The starting design is a 63-residue minibinder that lays two helices against an acetyltransferase (GNAT) domain-containing protein from Peptococcus. Structures and outcomes alike, whether gains, losses or no change, are computed estimates rather than measurements.

Target sequence: MSDTIRRLLFHSKPDRPEILYEDLATDDLQLVLTRYSYGSAYVARLPCWFFSIYNQDRDLMGMCDLRWGWAEEIAYAGHIGYRIFPSYRGHGYAQAAARLLLGFAYRLKMETVLITCDPDNAPSRRTLENLKGRFDGIAEVPRGTPAWRSGDREKCQFWYKTANYKLD

Starting design: RRRRRREADRAMEKLAKAVAEARRRRRRSGSSSSSSSEEAEESLLRALFALYVLFMLAFGGAQ

Predicted structure:
Amino acid sequence: MSDTIRRLLFHSKPDRPEILYEDLATDDLQLVLTRYSYGSAYVARLPCWFFSIYNQDRDLMGMCDLRWGWAEEIAYAGHIGYRIFPSYRGHGYAQAAARLLLGFAYRLKMETVLITCDPDNAPSRRTLENLKGRFDGIAEVPRGTPAWRSGDREKCQFWYKTANYKLD
Amino acid sequence: RRRRRREADRAMEKLAKAVAEARRRRRRSGSSSSSSSEEAEESLLRALFALYVLFMLAFGGAQ
Repeated sequence: MSDTIRRLLFHSKPDRPEILYEDLATDDLQLVLTRYSYGSAYVARLPCWFFSIYNQDRDLMGMCDLRWGWAEEIAYAGHIGYRIFPSYRGHGYAQAAARLLLGFAYRLKMETVLITCDPDNAPSRRTLENLKGRFDGIAEVPRGTPAWRSGDREKCQFWYKTANYKLD
Repeated sequence: RRRRRREADRAMEKLAKAVAEARRRRRRSGSSSSSSSEEAEESLLRALFALYVLFMLAFGGAQ
């Protein structure tokens, strides 16, 4: 049953996508779907939800994304990405956004989620540790990928059991 | 490579601020002049999305 529901949700845009993510919010921020992509050469070859991150005053503070499933690039790119714009950093917003996405992943029947960060990115590493991720080692970034050409070589891997992050 | 990340960060935040300003103008406007500010907001959001995708491809992973 869960595999059938998963296939229906991920092989086409859902008829009611807002129901699955309409409550991705805390007292301080809300995730708003900007785009759903079913795999492309420019984004992982997996279904991907892209969200904008808004505060209570409806200022756009950043963006985040969730990729569903597994492909080779997940090992270094992870299932979840986020970016809080510089003037909004230092308030726990990345942690809150990632936590909401972990709960969303549970709704999508993703039992485990990988989130990665650069080894020398102390703020992101601290965020992933505060989320109680299990560190599982270092993945190499493959030669020739855009990340490798940009200077990335290695990624810390943190694993999450999504049942620990259920939304209400 | 850190310089390029900072430049991308600044560009994205500048666009995000422009989106917020366009949206505030739409809300105050209320009715008749909102179509041009709606087009401006949508154009800025598309630019921001494009930059985010390029950033994720170039730098990958969590911020």

The binder's first helix runs along target L60, F85, P86 and S87, with binder D9 paired to target R83 and R89. Its second helix presents L48, F49, Y52 and V53 to a surface that includes target F50 and M63, and its tail reaches target Y82 and T116. Substitutions always refer to the binder, and each variant is made from, and compared with, the running best.

## Variant 1: R23V and A58N

Binder R23 hydrogen-bonds to target Y54 and the backbone of target R58, while binder A58 bonds through its backbone to target S150. Replacing both is computed to be unfavorable. V23 finds no lasting partner, and N58 rests against target P146 instead. Either loss of hydrogen bonding could be responsible.

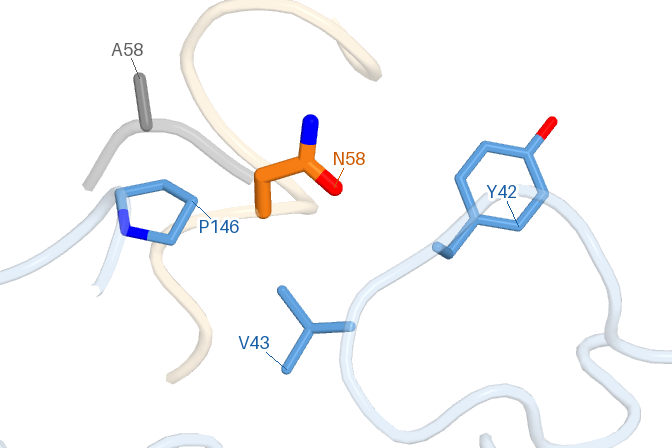
A58N near target Y42, V43 and P146, with the old side chain gray, the new one orange and target residues blue. The close-ups each come from a single predicted structure, whose polar contacts are dashed; the text counts only contacts that most of the models share.

## Variant 2: F49N and Y52R

Binder F49 lies against target T34, R35, F50 and M63. Binder Y52 covers target F50, M63, C64 and R83 and hydrogen-bonds to target D65. The variant ranks lower. N49 only grazes target T34, while R52 touches target M63 and bonds to target S52. Polar side chains probably cover this partly hydrophobic surface less well than the rings.

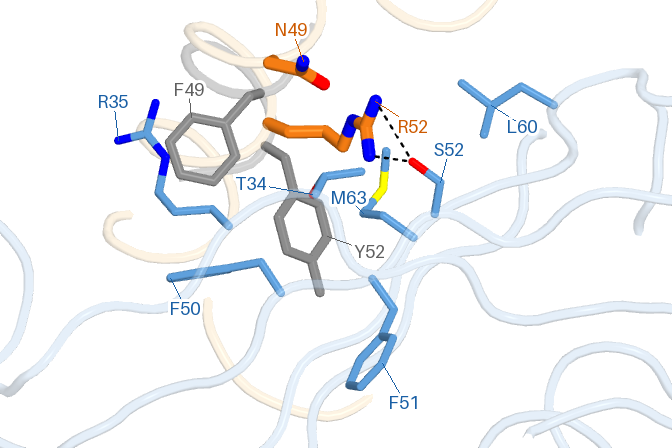
F49N and Y52R with target T34, F50, S52 and M63.

## Variant 3: E13A

Binder E13 sits against target F85, P86 and S87, hydrogen-bonding to both the backbone and side chain of that serine. Alanine comes out behind in the prediction. It retains only a faint contact with target P86, so the cost likely reflects the missing reach and hydrogen-bond acceptors.

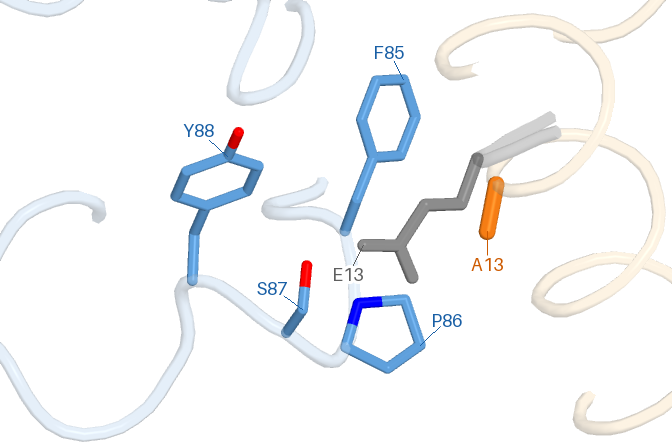
E13A beside target F85, P86 and S87.

## Variant 4: Q63D

The binder's terminal Q63 touches target R83 and makes a backbone hydrogen bond with target Y82. Aspartate leaves the ranking essentially unchanged and is not retained. It adds a salt bridge to target R83 and a hydrogen bond to target N121, but repulsion from nearby target D118 may offset them.

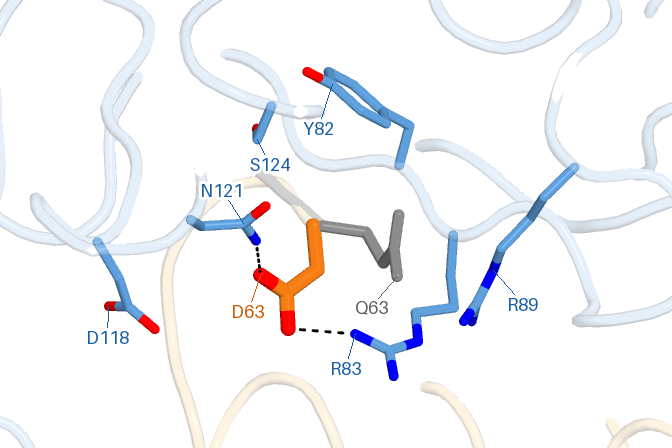
Q63D among target Y82, R83, D118 and N121.

## Variant 5: R24K and Q63S

Binder R24 has no persistent partner, and binder Q63 meets target Y82 and R83. This pair ranks higher and becomes the running best. K24 is also unengaged, while S63 bonds through its backbone to target S124. Binder Y52 gains a hydrogen bond to the backbone of target G81, and binder V53 and M56 reach target Y42. The second helix may be better seated, though neither substitution can be credited alone.

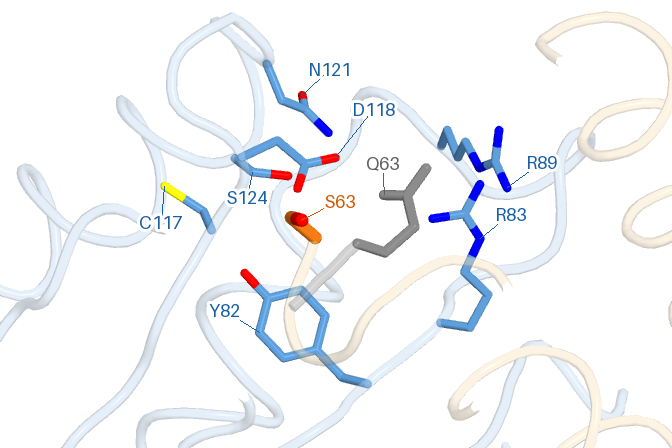
Q63S with target Y82, R83 and S124.

## Variant 6: E13P and F55Y

Binder E13 holds target S87 by hydrogen bonds, and binder F55 leans on target R83. The variant ranks far worse. P13 touches only target P86, Y55 scarcely reaches target R83, and binder D9 loses its salt bridge to target R89. Proline cannot replace the glutamate's bonds and may also distort the helix, although the tyrosine could share the blame.

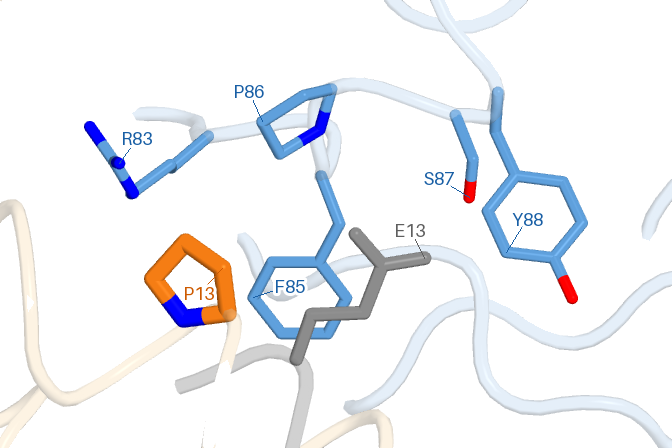
E13P next to target F85, P86 and S87.

## Variant 7: R1D and D9L

Binder R1 touches target G151 and pairs with target D152, while binder D9 bridges target R83 and R89. Substituting both is computed to be strongly unfavorable. D1 merely brushes target S150, and L9 contacts target R83 and P86 without offering a countercharge. Lost charge pairing at either site is a plausible cause.

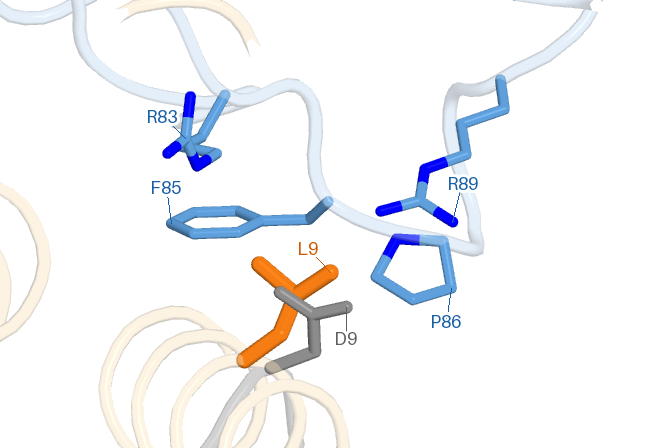
D9L facing target R83, P86 and R89.

## Variant 8: M56G and G60R

Binder M56 rests on target Y42 and G81, and binder G60 lightly touches target K155. The prediction is about level, so neither change is kept. G56 loses those contacts. R60 forms a salt bridge with target D65 and bonds to the backbones of target A77 and I80, but lies near the positive target R67. Gains and losses may cancel.

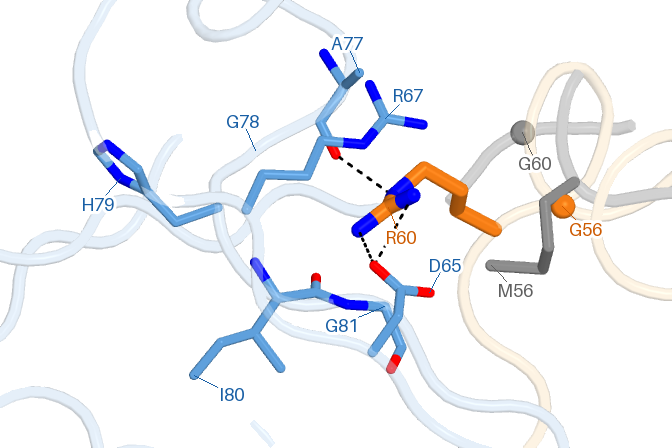
M56G and G60R with target D65, R67, A77, I80 and G81.

## Variant 9: D9Y and M12E

Binder D9 pairs with target R83 and R89, and binder M12 lies on target F85. The variant comes out far behind in the prediction. Y9 rests against target R83, which now forms a salt bridge with E12, and binder E13 loses contact with target F85 and P86. An acid moved one turn along the helix apparently cannot stand in for the original arrangement.

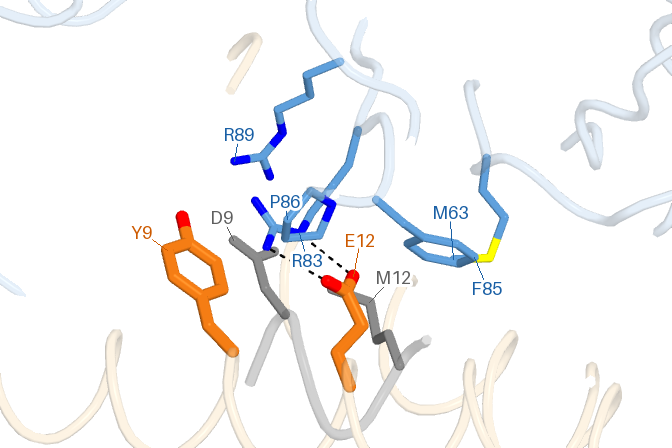
D9Y and M12E near target R83, F85 and R89.

## Variant 10: F49V and A58F

Binder F49 contacts target R35, F50 and M63, and binder A58 makes a backbone bond to target S150. The variant ranks about the same and is set aside. V49 touches target T34 and R35, while F58 keeps the backbone bond and lies against target P146 and S150. Position 49 may not need a ring, unless F58 is masking a loss.

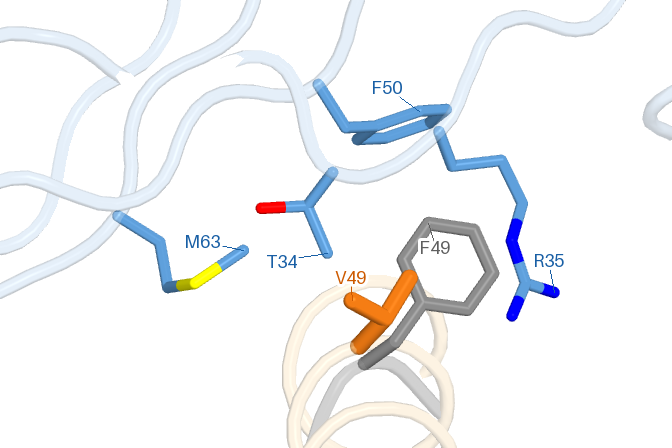
F49V with target T34, R35, F50 and M63.

## Variant 11: D9I and L48P

Binder D9 bridges target R83 and R89, while binder L48 nestles against target L60, M63 and F85. Together the substitutions rank much lower. I9 touches target R83 without a salt bridge, and P48 retains only target L60. Lost charge pairing is again suspect, but proline within the second helix could be damaging by itself.

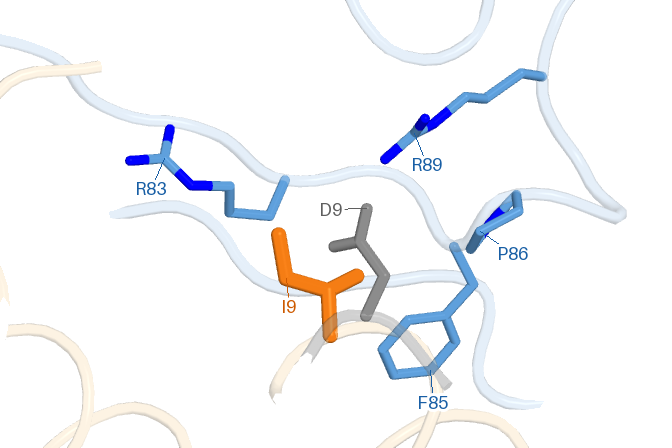
D9I beside target R83, P86 and R89.

## Variant 12: R27E

Binder R27 lies close to target R58, which carries the same charge. Glutamate is computed to be favorable and joins the running best. E27 forms a salt bridge with target R58, binder K24 now touches that arginine too, and binder V19 reaches target L60. Turning repulsion into attraction is the likely explanation for this isolated gain.

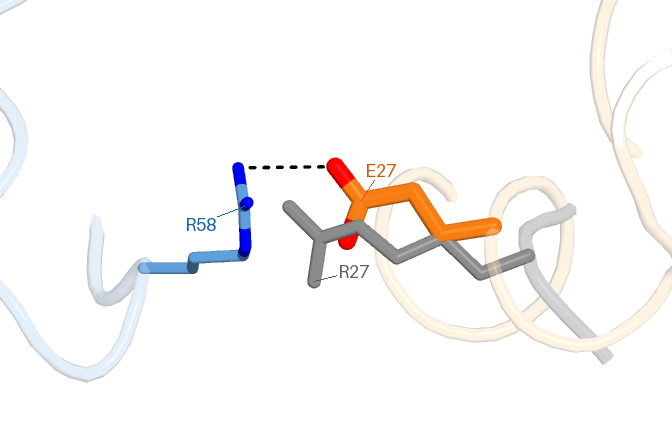
R27E with target R58.

## Variant 13: R10A and R23V

Binder R10 makes no consistent contact, while binder R23 rests on target Y54, near target R58. The variant ranks far lower. The binder moves on the target: V23 touches target T34, A10 remains unengaged, and binder R1 leaves target S150. Both variants carrying R23V fall behind, suggesting that valine is a poor replacement, though it is never tested alone.

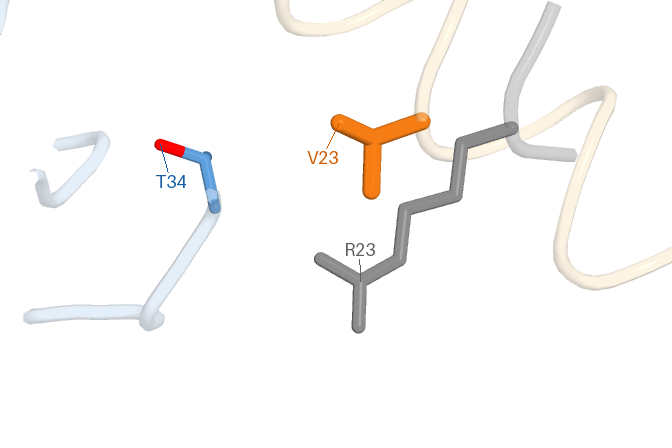
R23V near target T34.

## Variant 14: E13D and A16Y

Binder E13 hydrogen-bonds to target S87, and binder A16 fits against target L60 and F85. The pair is computed to be markedly unfavorable. The binder settles in a different position, with D13 bridging to target R83 and Y16 touching only target F85. Aspartate may be too short to hold the serine, and tyrosine too bulky for the alanine's place.

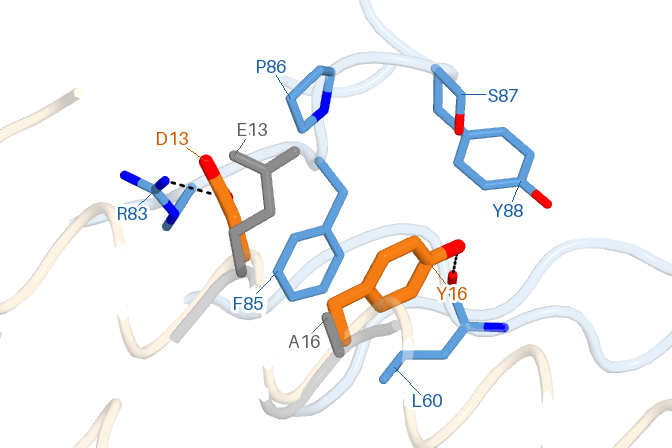
E13D and A16Y with target L60, R83, F85 and S87.

## Variant 15: G61L and A62L

Binder G61 skims target A77, G81 and their neighbors, while binder A62 touches target Y82 and shares a backbone bond with target T116. The two leucines come out behind in the prediction. L61 rests on target A77, but L62 makes only glancing contacts and loses the backbone bond. Bulk probably keeps the tail from lying close.

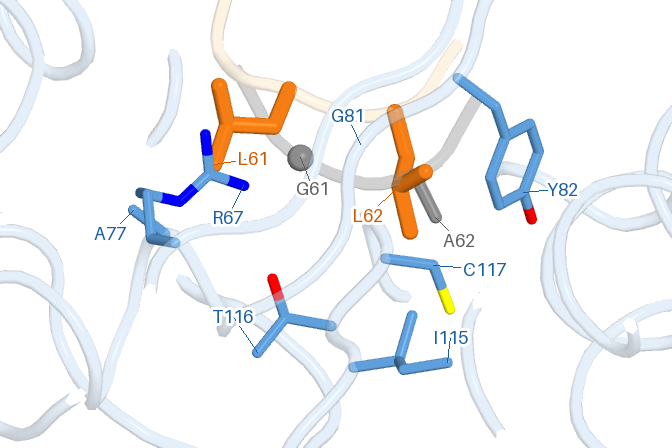
G61L and A62L among target A77, Y82 and T116.

## Variant 16: G61S

Binder G61 makes only light contacts, including target Y82 and T116. Serine is computed to be neutral and is not carried forward. Its contacts, among them target C117, D118 and K155, are equally light, suggesting that a small side chain is tolerated here but adds little.

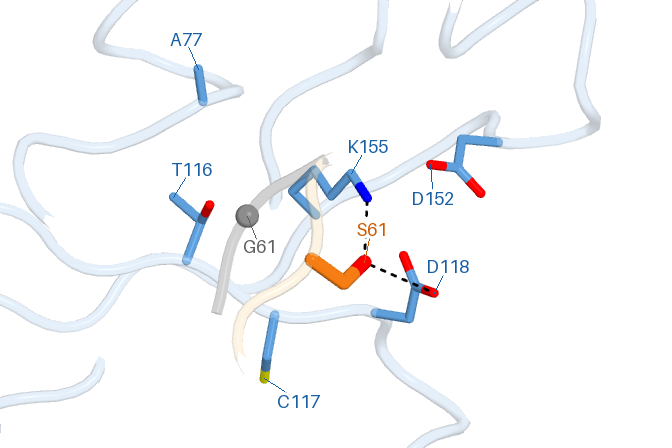
G61S near target C117, D118 and K155.

## Variant 17: M12D and K24N

Binder M12 lies on target F85. Binder K24, in the current running best, bonds to the backbone of target D57, touches target R58 and pairs with target D59. The variant ranks much worse. D12 adds a salt bridge to target R83, whereas N24 loses its partners. Losing the lysine may matter, as may placing an acid against an aromatic ring, a feature shared with variant 9.

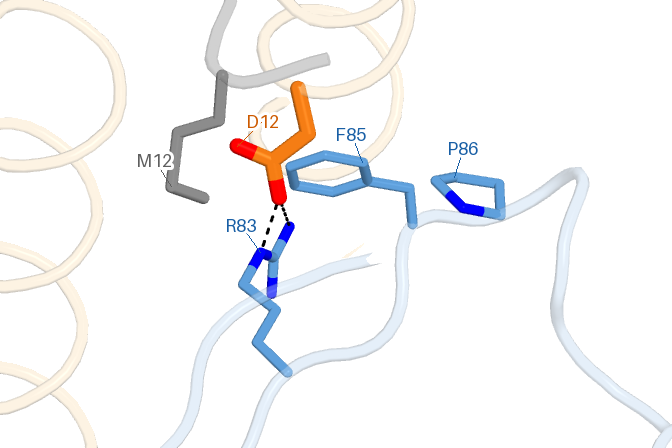
M12D beside target R83 and F85.

## Variant 18: L45Q and F49L

Binder L45 touches target T34, and binder F49 lies against target R35 and F50. This variant comes out ahead in the prediction and becomes the running best. Q45 only brushes target T34 and Y54, while L49 keeps the phenylalanine's partners. The contacts do not explain the gain or show which substitution supplies it.

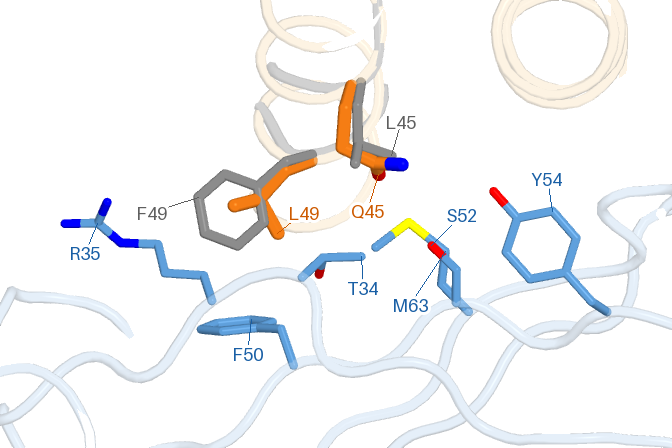
L45Q and F49L with target T34, R35, F50 and Y54.

## Variant 19: V19F

Binder V19 sits against target L60. Phenylalanine ranks worse and is discarded. F19 makes only faint contact with target Y54 and L60, so the larger ring seems to fit less snugly than valine.

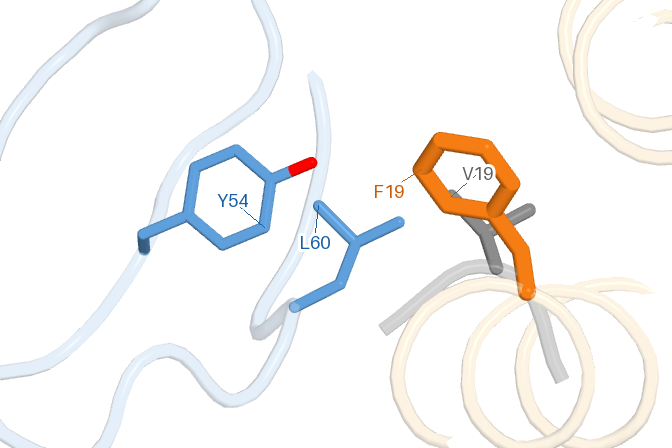
V19F near target Y54 and L60.

## The resulting design

The overall best is variant 18, which carries R24K, R27E, L45Q, F49L and Q63S. It ranks far higher than the starting design, and its interface is predicted with confidence, although whether it binds is unknown.

Final design: RRRRRREADRAMEKLAKAVAEARKRRERSGSSSSSSSEEAEESLQRALLALYVLFMLAFGGAS

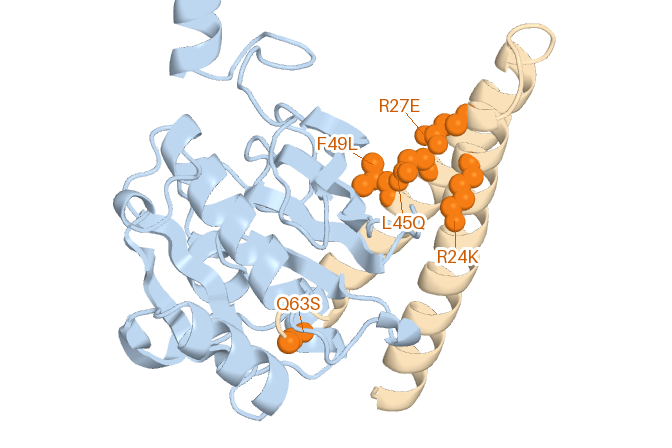
The whole final complex, with the target pale blue, the binder pale orange and side chains that differ from the start as orange spheres.

On the first helix, the predictions favor aspartate at binder position 9, facing target R83 and R89, and glutamate at 13, reaching target S87. Every variant that replaces either falls behind, though only E13A is tested alone. The patch at target L60 and F85 appears to suit nonpolar binder residues, with M12 alongside the compact A16 and V19. Farther along, the favored design keeps binder R23 against target Y54 and matches charges, setting binder K24 opposite target D59 and binder E27 opposite target R58.

On the second helix, the predictions favor hydrophobic side chains at binder positions 48 and 49, where leucine serves, and a tyrosine at 52 that both covers target F50 and M63 and hydrogen-bonds to target D65. Small residues seem to suit the tail at binder positions 61 to 63. The computed results argue against helical prolines, an acid at position 12, bulk at 16, 19 or 62, and a positive charge at 27, with the caution that several of these appear only in paired substitutions.